The binder covers a surface of the target that runs from a helical face, where greasy side chains sit among charged ones, across neighbouring loops toward the C-terminal tail. The target is a putative LexA family transcriptional regulator from an unclassified Caudoviricetes phage, possibly just one domain of it, and the binder is an antibody Fv. All structures and effects on binding here come from computation, not experiment.

Target: MQELTQSQQIVLDAIVLLWERQGYPPTQYEIAAETKKSPQATYFTIGILHKKGYIEKHKHKARSIRVMHTNGSENE

Starting binder: VH: QVQLVQSGAEVKKPGSSVKVSCKASGYTFTSHSMHWVRQAPGQGLEWIGYIIPYYDETEYNQNFKDKATITADESTNTAYMELSSLRSEDTAFYFCARARIFPDYWGQGTTVTVSS VL: DIQLTQSPSSLSASVGDRVTMSCKSSQSLSLYDDYIVYLAWYQQKPGKAPKLLIYWADVLESGVPSRFSGSGSGTDFTLTISSLQPEDIATYYCHQVSPGRTFGGGTKLEIK

H: and L: mark the binder's heavy and light chains, each numbered sequentially, and unprefixed residues belong to the target. Each variant is compared with the parent, the best design so far.

Q: H:Y50 hydrogen-bonds to the E20 backbone, H:A99 grazes E20, and H:I101 rests on W19 and V67 while its backbone bonds to E20. How does H:Y50D + H:A99P + H:I101D alter the interaction?

A: The predicted interaction is greatly diminished. No reliable pose emerges, but two new carboxylates near acidic E20 would plausibly be repelled.

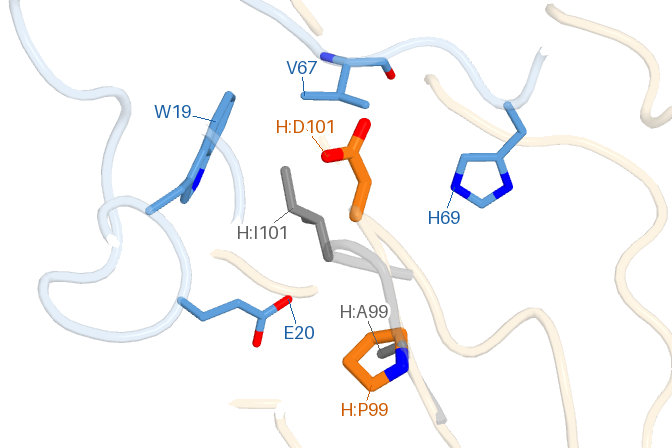
H:I101D and H:A99P overlaid on the parent's pose near W19, E20, V67 and H69, with old side chains gray, new ones orange and target residues blue. The close-ups each come from a single predicted structure, whose polar contacts are dashed; some don't hold up in repeat predictions, and the text doesn't count them.

Q: H:S31 skims D13, V16 and L17, and L:V59 lies against M68. After H:S31F + L:V59T, does binding go down?

A: Yes, predicted binding falls. The phenylalanine meets D13 and the threonine keeps M68, but H:R100 and H:D104 lose their hold around V67 and H69. The bulky ring may displace CDR-H3.

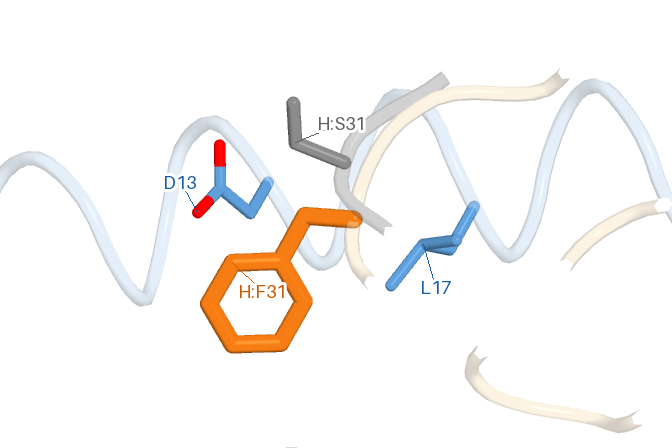
H:S31F with D13 and L17.

Q: H:I52 touches E20 and R21, H:Y54 touches L17, and L:Y35 lies along E56, K57, H58 and R66. Is the binder improved by H:I52V + H:Y54V + L:Y35W?

A: It appears not; modelled binding worsens. The tryptophan keeps those neighbours and adds S64, but both valines lose contact, probably being too short to reach the helix.

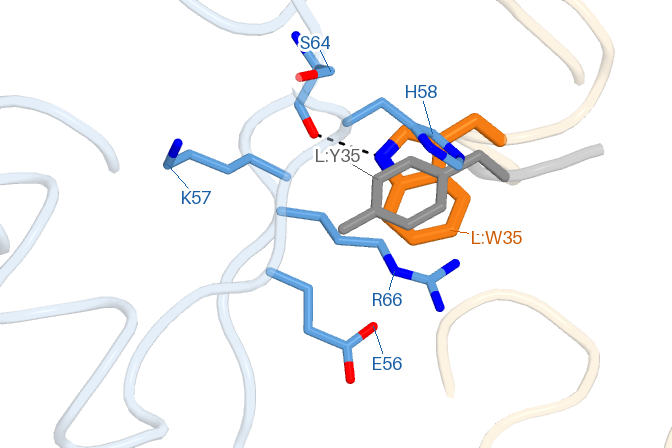
L:Y35W with E56, K57, H58, S64 and R66.

Q: H:Y54 covers L17, and L:E61 hydrogen-bonds to H69. Does H:Y54N + L:E61R improve recognition of the target?

A: No, predicted recognition worsens. Neither new residue holds a contact. Asparagine likely lacks the reach, and arginine cannot accept a hydrogen bond as glutamate can.

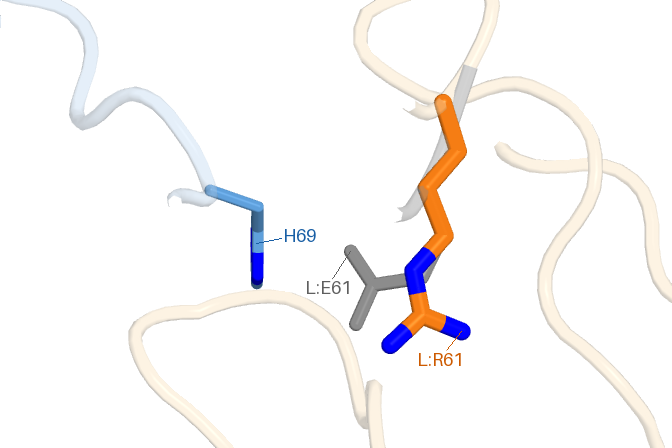
L:E61R with H69.

Q: H:Y54 covers L17, while L:Y32 touches K61, R63 and S64 and bonds to the R63 backbone. What does H:Y54K + L:Y32W do to the interaction?

A: The computed interaction is essentially unaltered. The lysine forms a salt bridge with D13, while the tryptophan retains only packing on R63, so gain and loss may cancel.

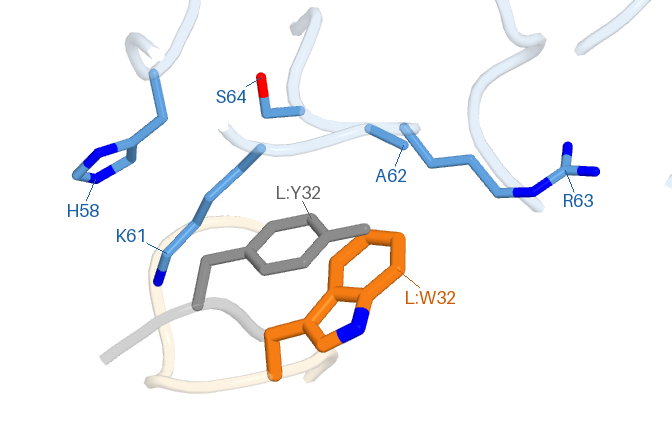
L:Y32W with H58, K61, R63 and S64.

Q: H:S33 hydrogen-bonds to E20, H:Y55 spans L17, R21 and E34, and L:Y55 lies on M68 and H69, bonding to the H69 backbone. Does binding drop after H:S33D + H:Y55L + L:Y55F?

A: Yes, it is predicted to drop sharply, and the model finds no trustworthy pose. Likely causes are another acid facing E20 and the removal of two hydrogen-bonding hydroxyls.

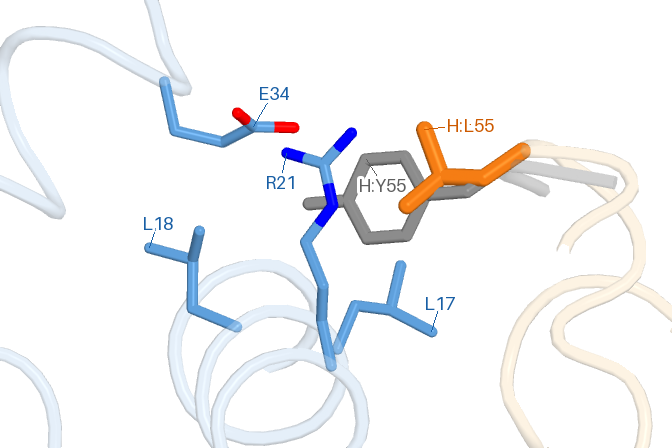
H:Y55L overlaid on the parent's pose near L17, L18, R21 and E34.

Q: H:Y55 hydrogen-bonds to E34, and L:Y35 to the backbone of E56 and K57. Does H:Y55H + L:Y35T make a better binder?

A: Apparently not; expected binding weakens. The histidine keeps only L17, and the threonine touches H58 and bonds to K61. Smaller side chains seem to leave both patches underfilled.

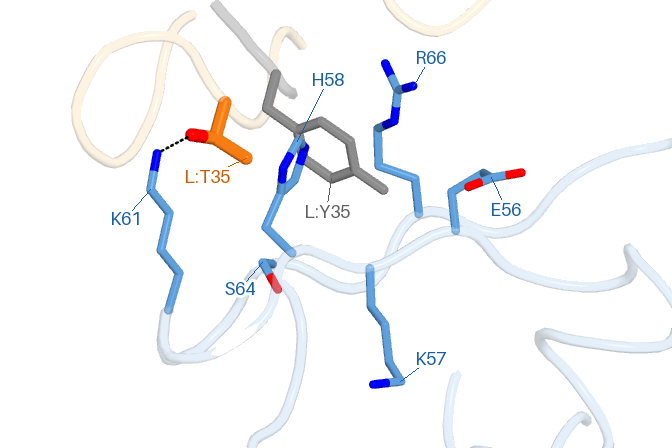
L:Y35T with E56, K57, H58, K61 and R66.

Q: H:H32 only brushes L17, on which H:Y54 rests. Is the target better recognized with H:H32R + H:Y54K?

A: Yes, predicted recognition improves, and this variant becomes the parent. The arginine pairs with D13 and hydrogen-bonds to T70, while the lysine lies across L17 to pair with E34. Long, positive side chains seem to suit these two acids, though neither replacement is tested alone.

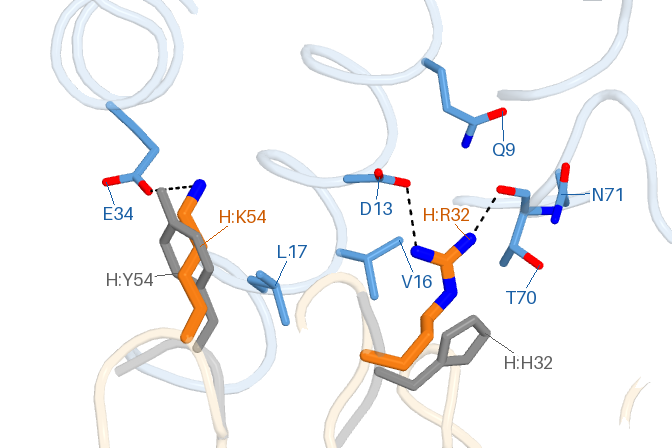
H:H32R and H:Y54K with D13, L17, E34 and T70.

Q: H:A99 sits at the fringe of V16 and E20, and L:I36 nestles against W19, P25 and S64. How does H:A99R + L:I36E change the interaction?

A: The modelled interaction is greatly diminished. The arginine gains a salt bridge with E20, but the glutamate leaves W19 and scarcely meets P25. A charge at this greasy spot may be costly, as may crowding by the arginine.

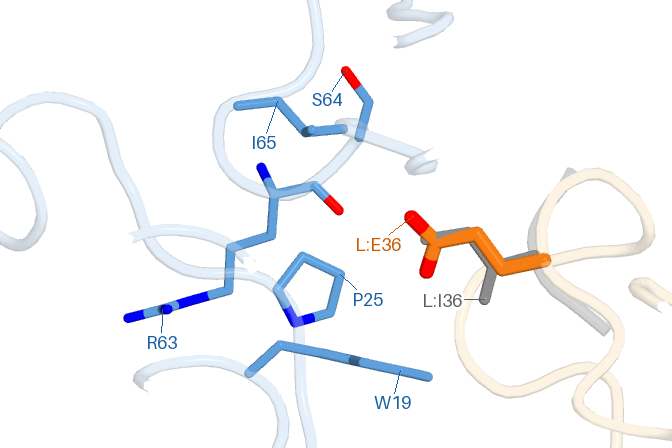
L:I36E with W19, P25, R63 and S64.

Q: H:Y55 contacts L17, R21 and E34, and L:Y35 contacts K57, H58, S64 and R66. Does binding fall after H:Y55W + L:Y35W?

A: No, predicted binding rises instead, making this the new parent. H:W55 adds L18 and keeps the bond to E34, while L:W35 adds E56 and bonds to the S64 backbone. Broader rings probably cover more surface, which suggests the valines were the trouble when L:Y35W first appeared.

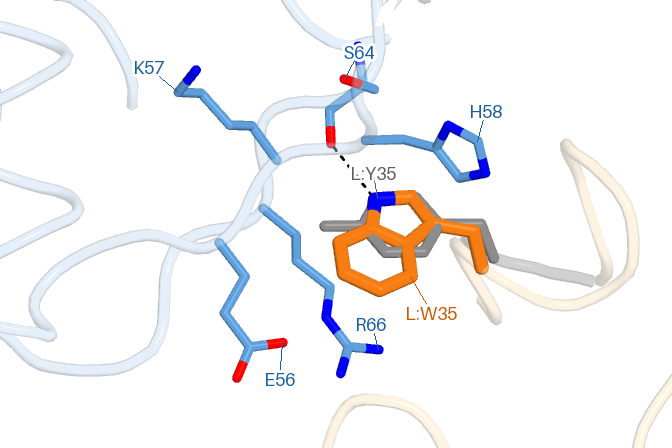
L:Y35W with E56, K57, H58, S64 and R66.

Q: H:G26 makes no lasting contact, and H:Y105 touches and hydrogen-bonds to E76. Is the binder improved by H:G26H + H:Y105R?

A: It appears not; predicted binding hardly changes. The histidine stays clear of the target and the arginine forms a salt bridge with E76, perhaps an even trade of polar contacts.

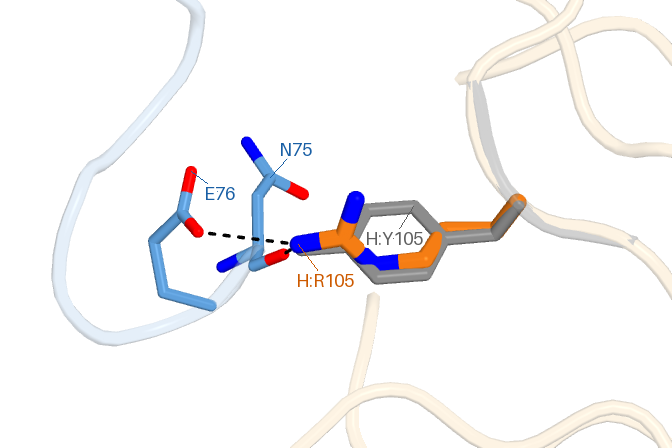
H:Y105R with N75 and E76.

Q: L:Y32 touches K61 and R63, and L:V59 touches M68. Does L:Y32D + L:V59L confer better recognition?

A: No; computed recognition is about the same. The aspartate exchanges R63 for a salt bridge with K61, and the leucine still meets M68. Both sites seem to allow some variety.

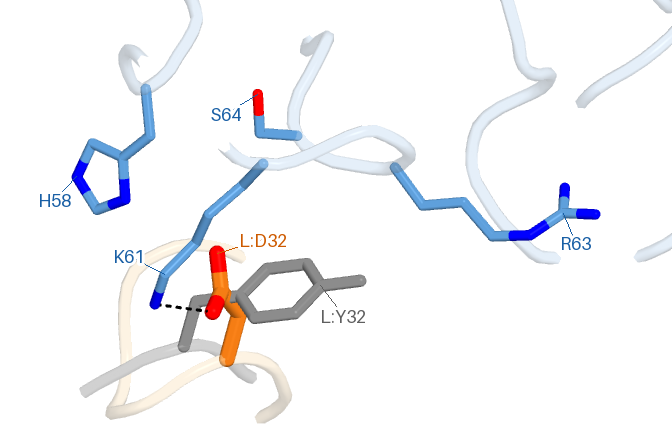
L:Y32D with H58, K61, R63 and S64.

Q: H:R32 pairs with D13 and touches V16, while L:W35 covers E56, K57, H58 and S64. What effect does H:R32Y + L:W35Y have?

A: The predicted interaction is diminished. H:Y32 bonds to E74 instead of D13, H:K54 loses its bridge to E34, and L:Y35 keeps much of the loop contact. The lost charge pairs and the smaller ring could each contribute.

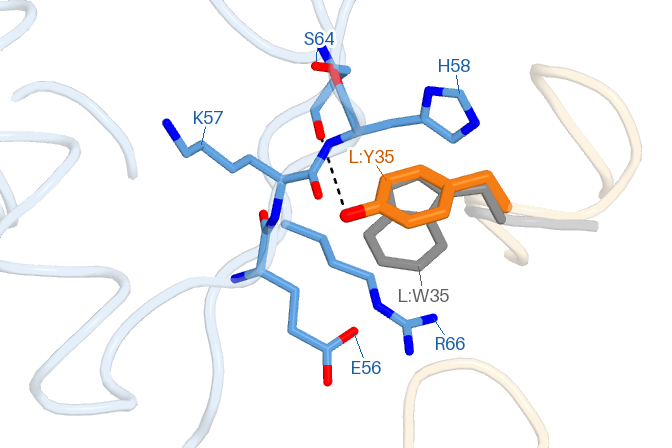
L:W35Y with E56, K57, H58, S64 and R66.

Q: H:W55 spans L17, L18, R21 and E34, and H:I101 rests on W19 and V67. Does binding decline after H:W55Y + H:I101P?

A: No, modelled binding stays about level, and the parent is kept. The tyrosine holds R21 and E34, and the proline holds W19. Those may be the contacts that matter most, hinting that the earlier double-tryptophan gain owes more to L:W35.

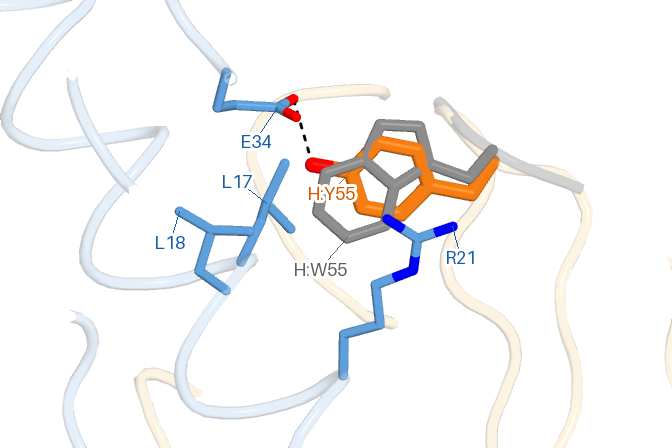
H:W55Y with L17, L18, R21 and E34.

Q: H:D104 and L:V97 have no stable target contact, while L:W35 lies along the E56 loop. Is H:D104K + L:W35Y + L:V97S an improvement?

A: It seems not; predicted binding worsens. The lysine and serine remain out of contact, and the tyrosine gives up E56 and the bond to S64, though it touches R66. This again fits a preference for tryptophan, without isolating it.

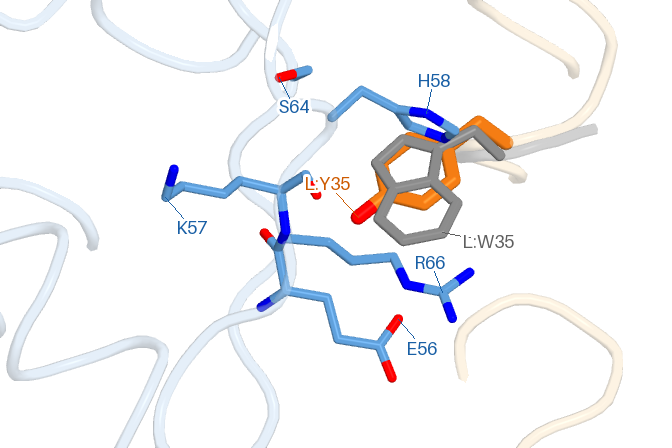
L:W35Y with E56, K57, H58, S64 and R66.

Q: L:Y38 touches W19 and bonds to the G23 backbone, whereas H:M34 and L:V97 have no regular target partner. Does H:M34I + L:Y38T + L:V97S improve recognition?

A: Yes, predicted recognition improves, and the variant becomes the parent. None of the new residues steadily touches the target, so their contacts do not explain the gain. The loops may resettle, since H:Y50 now packs against E20, H:R100 pairs with E74 and L:S98 meets G23.

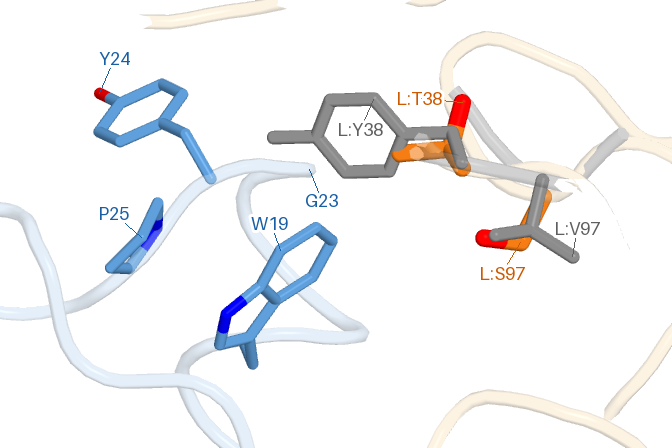
L:Y38T and L:V97S with W19, G23, Y24 and P25.

Q: H:Y27 stays off the target, and L:E61 touches and hydrogen-bonds to H69. How does H:Y27R + L:E61F affect the interaction?

A: The computed interaction is diminished. The arginine merely grazes Q9, N71 and E74, the phenylalanine loses H69, and H:R100 slips off V16 and V67. Both replacements tried at L:E61 forfeit H69, suggesting that its hydrogen bond matters.

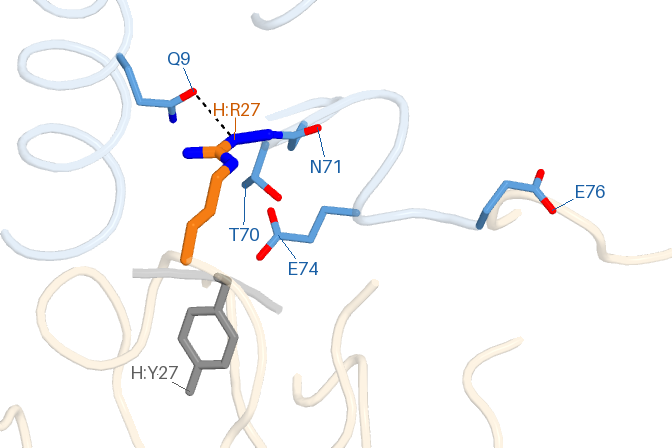
H:Y27R with Q9, N71 and E74.

The best design carries H:H32R + H:M34I + H:Y54K + H:Y55W + L:Y35W + L:Y38T + L:V97S. It is predicted to bind far better than the starting binder, with a confidently modelled interface.

Final binder: VH: QVQLVQSGAEVKKPGSSVKVSCKASGYTFTSRSIHWVRQAPGQGLEWIGYIIPKWDETEYNQNFKDKATITADESTNTAYMELSSLRSEDTAFYFCARARIFPDYWGQGTTVTVSS VL: DIQLTQSPSSLSASVGDRVTMSCKSSQSLSLYDDWIVTLAWYQQKPGKAPKLLIYWADVLESGVPSRFSGSGSGTDFTLTISSLQPEDIATYYCHQSSPGRTFGGGTKLEIK

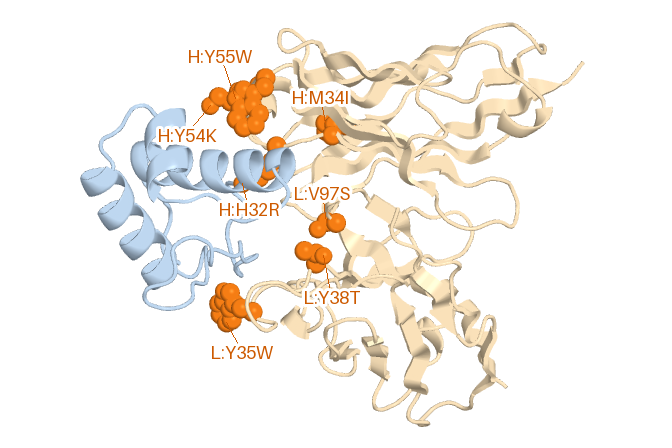
The final complex, with the target pale blue, the binder pale orange and side chains that differ from the start as orange spheres.

Because replacements always come in groups, advice on any one position is an inference. On the helical face, the predictions favor long, positive side chains at H:32 and H:54 for D13 and E34, and a large, hydrogen-bonding aromatic at H:55 over R21 and E34. E20 is best met by hydrogen-bond donors and positive charge, supplied by H:S33, H:H35, H:Y50 and L:R101, while H:E57 pairs with R21.

Around W19, the predictions favor nonpolar side chains at H:101, L:36 and L:56. They favor tryptophan at L:35 along the loop from E56 to R66, and hydrogen bonds to H69 from L:Y55 and L:E61. They disfavor acids facing E20 or W19, short side chains at H:52, H:54 and L:35, and giving up the polar contacts with H69.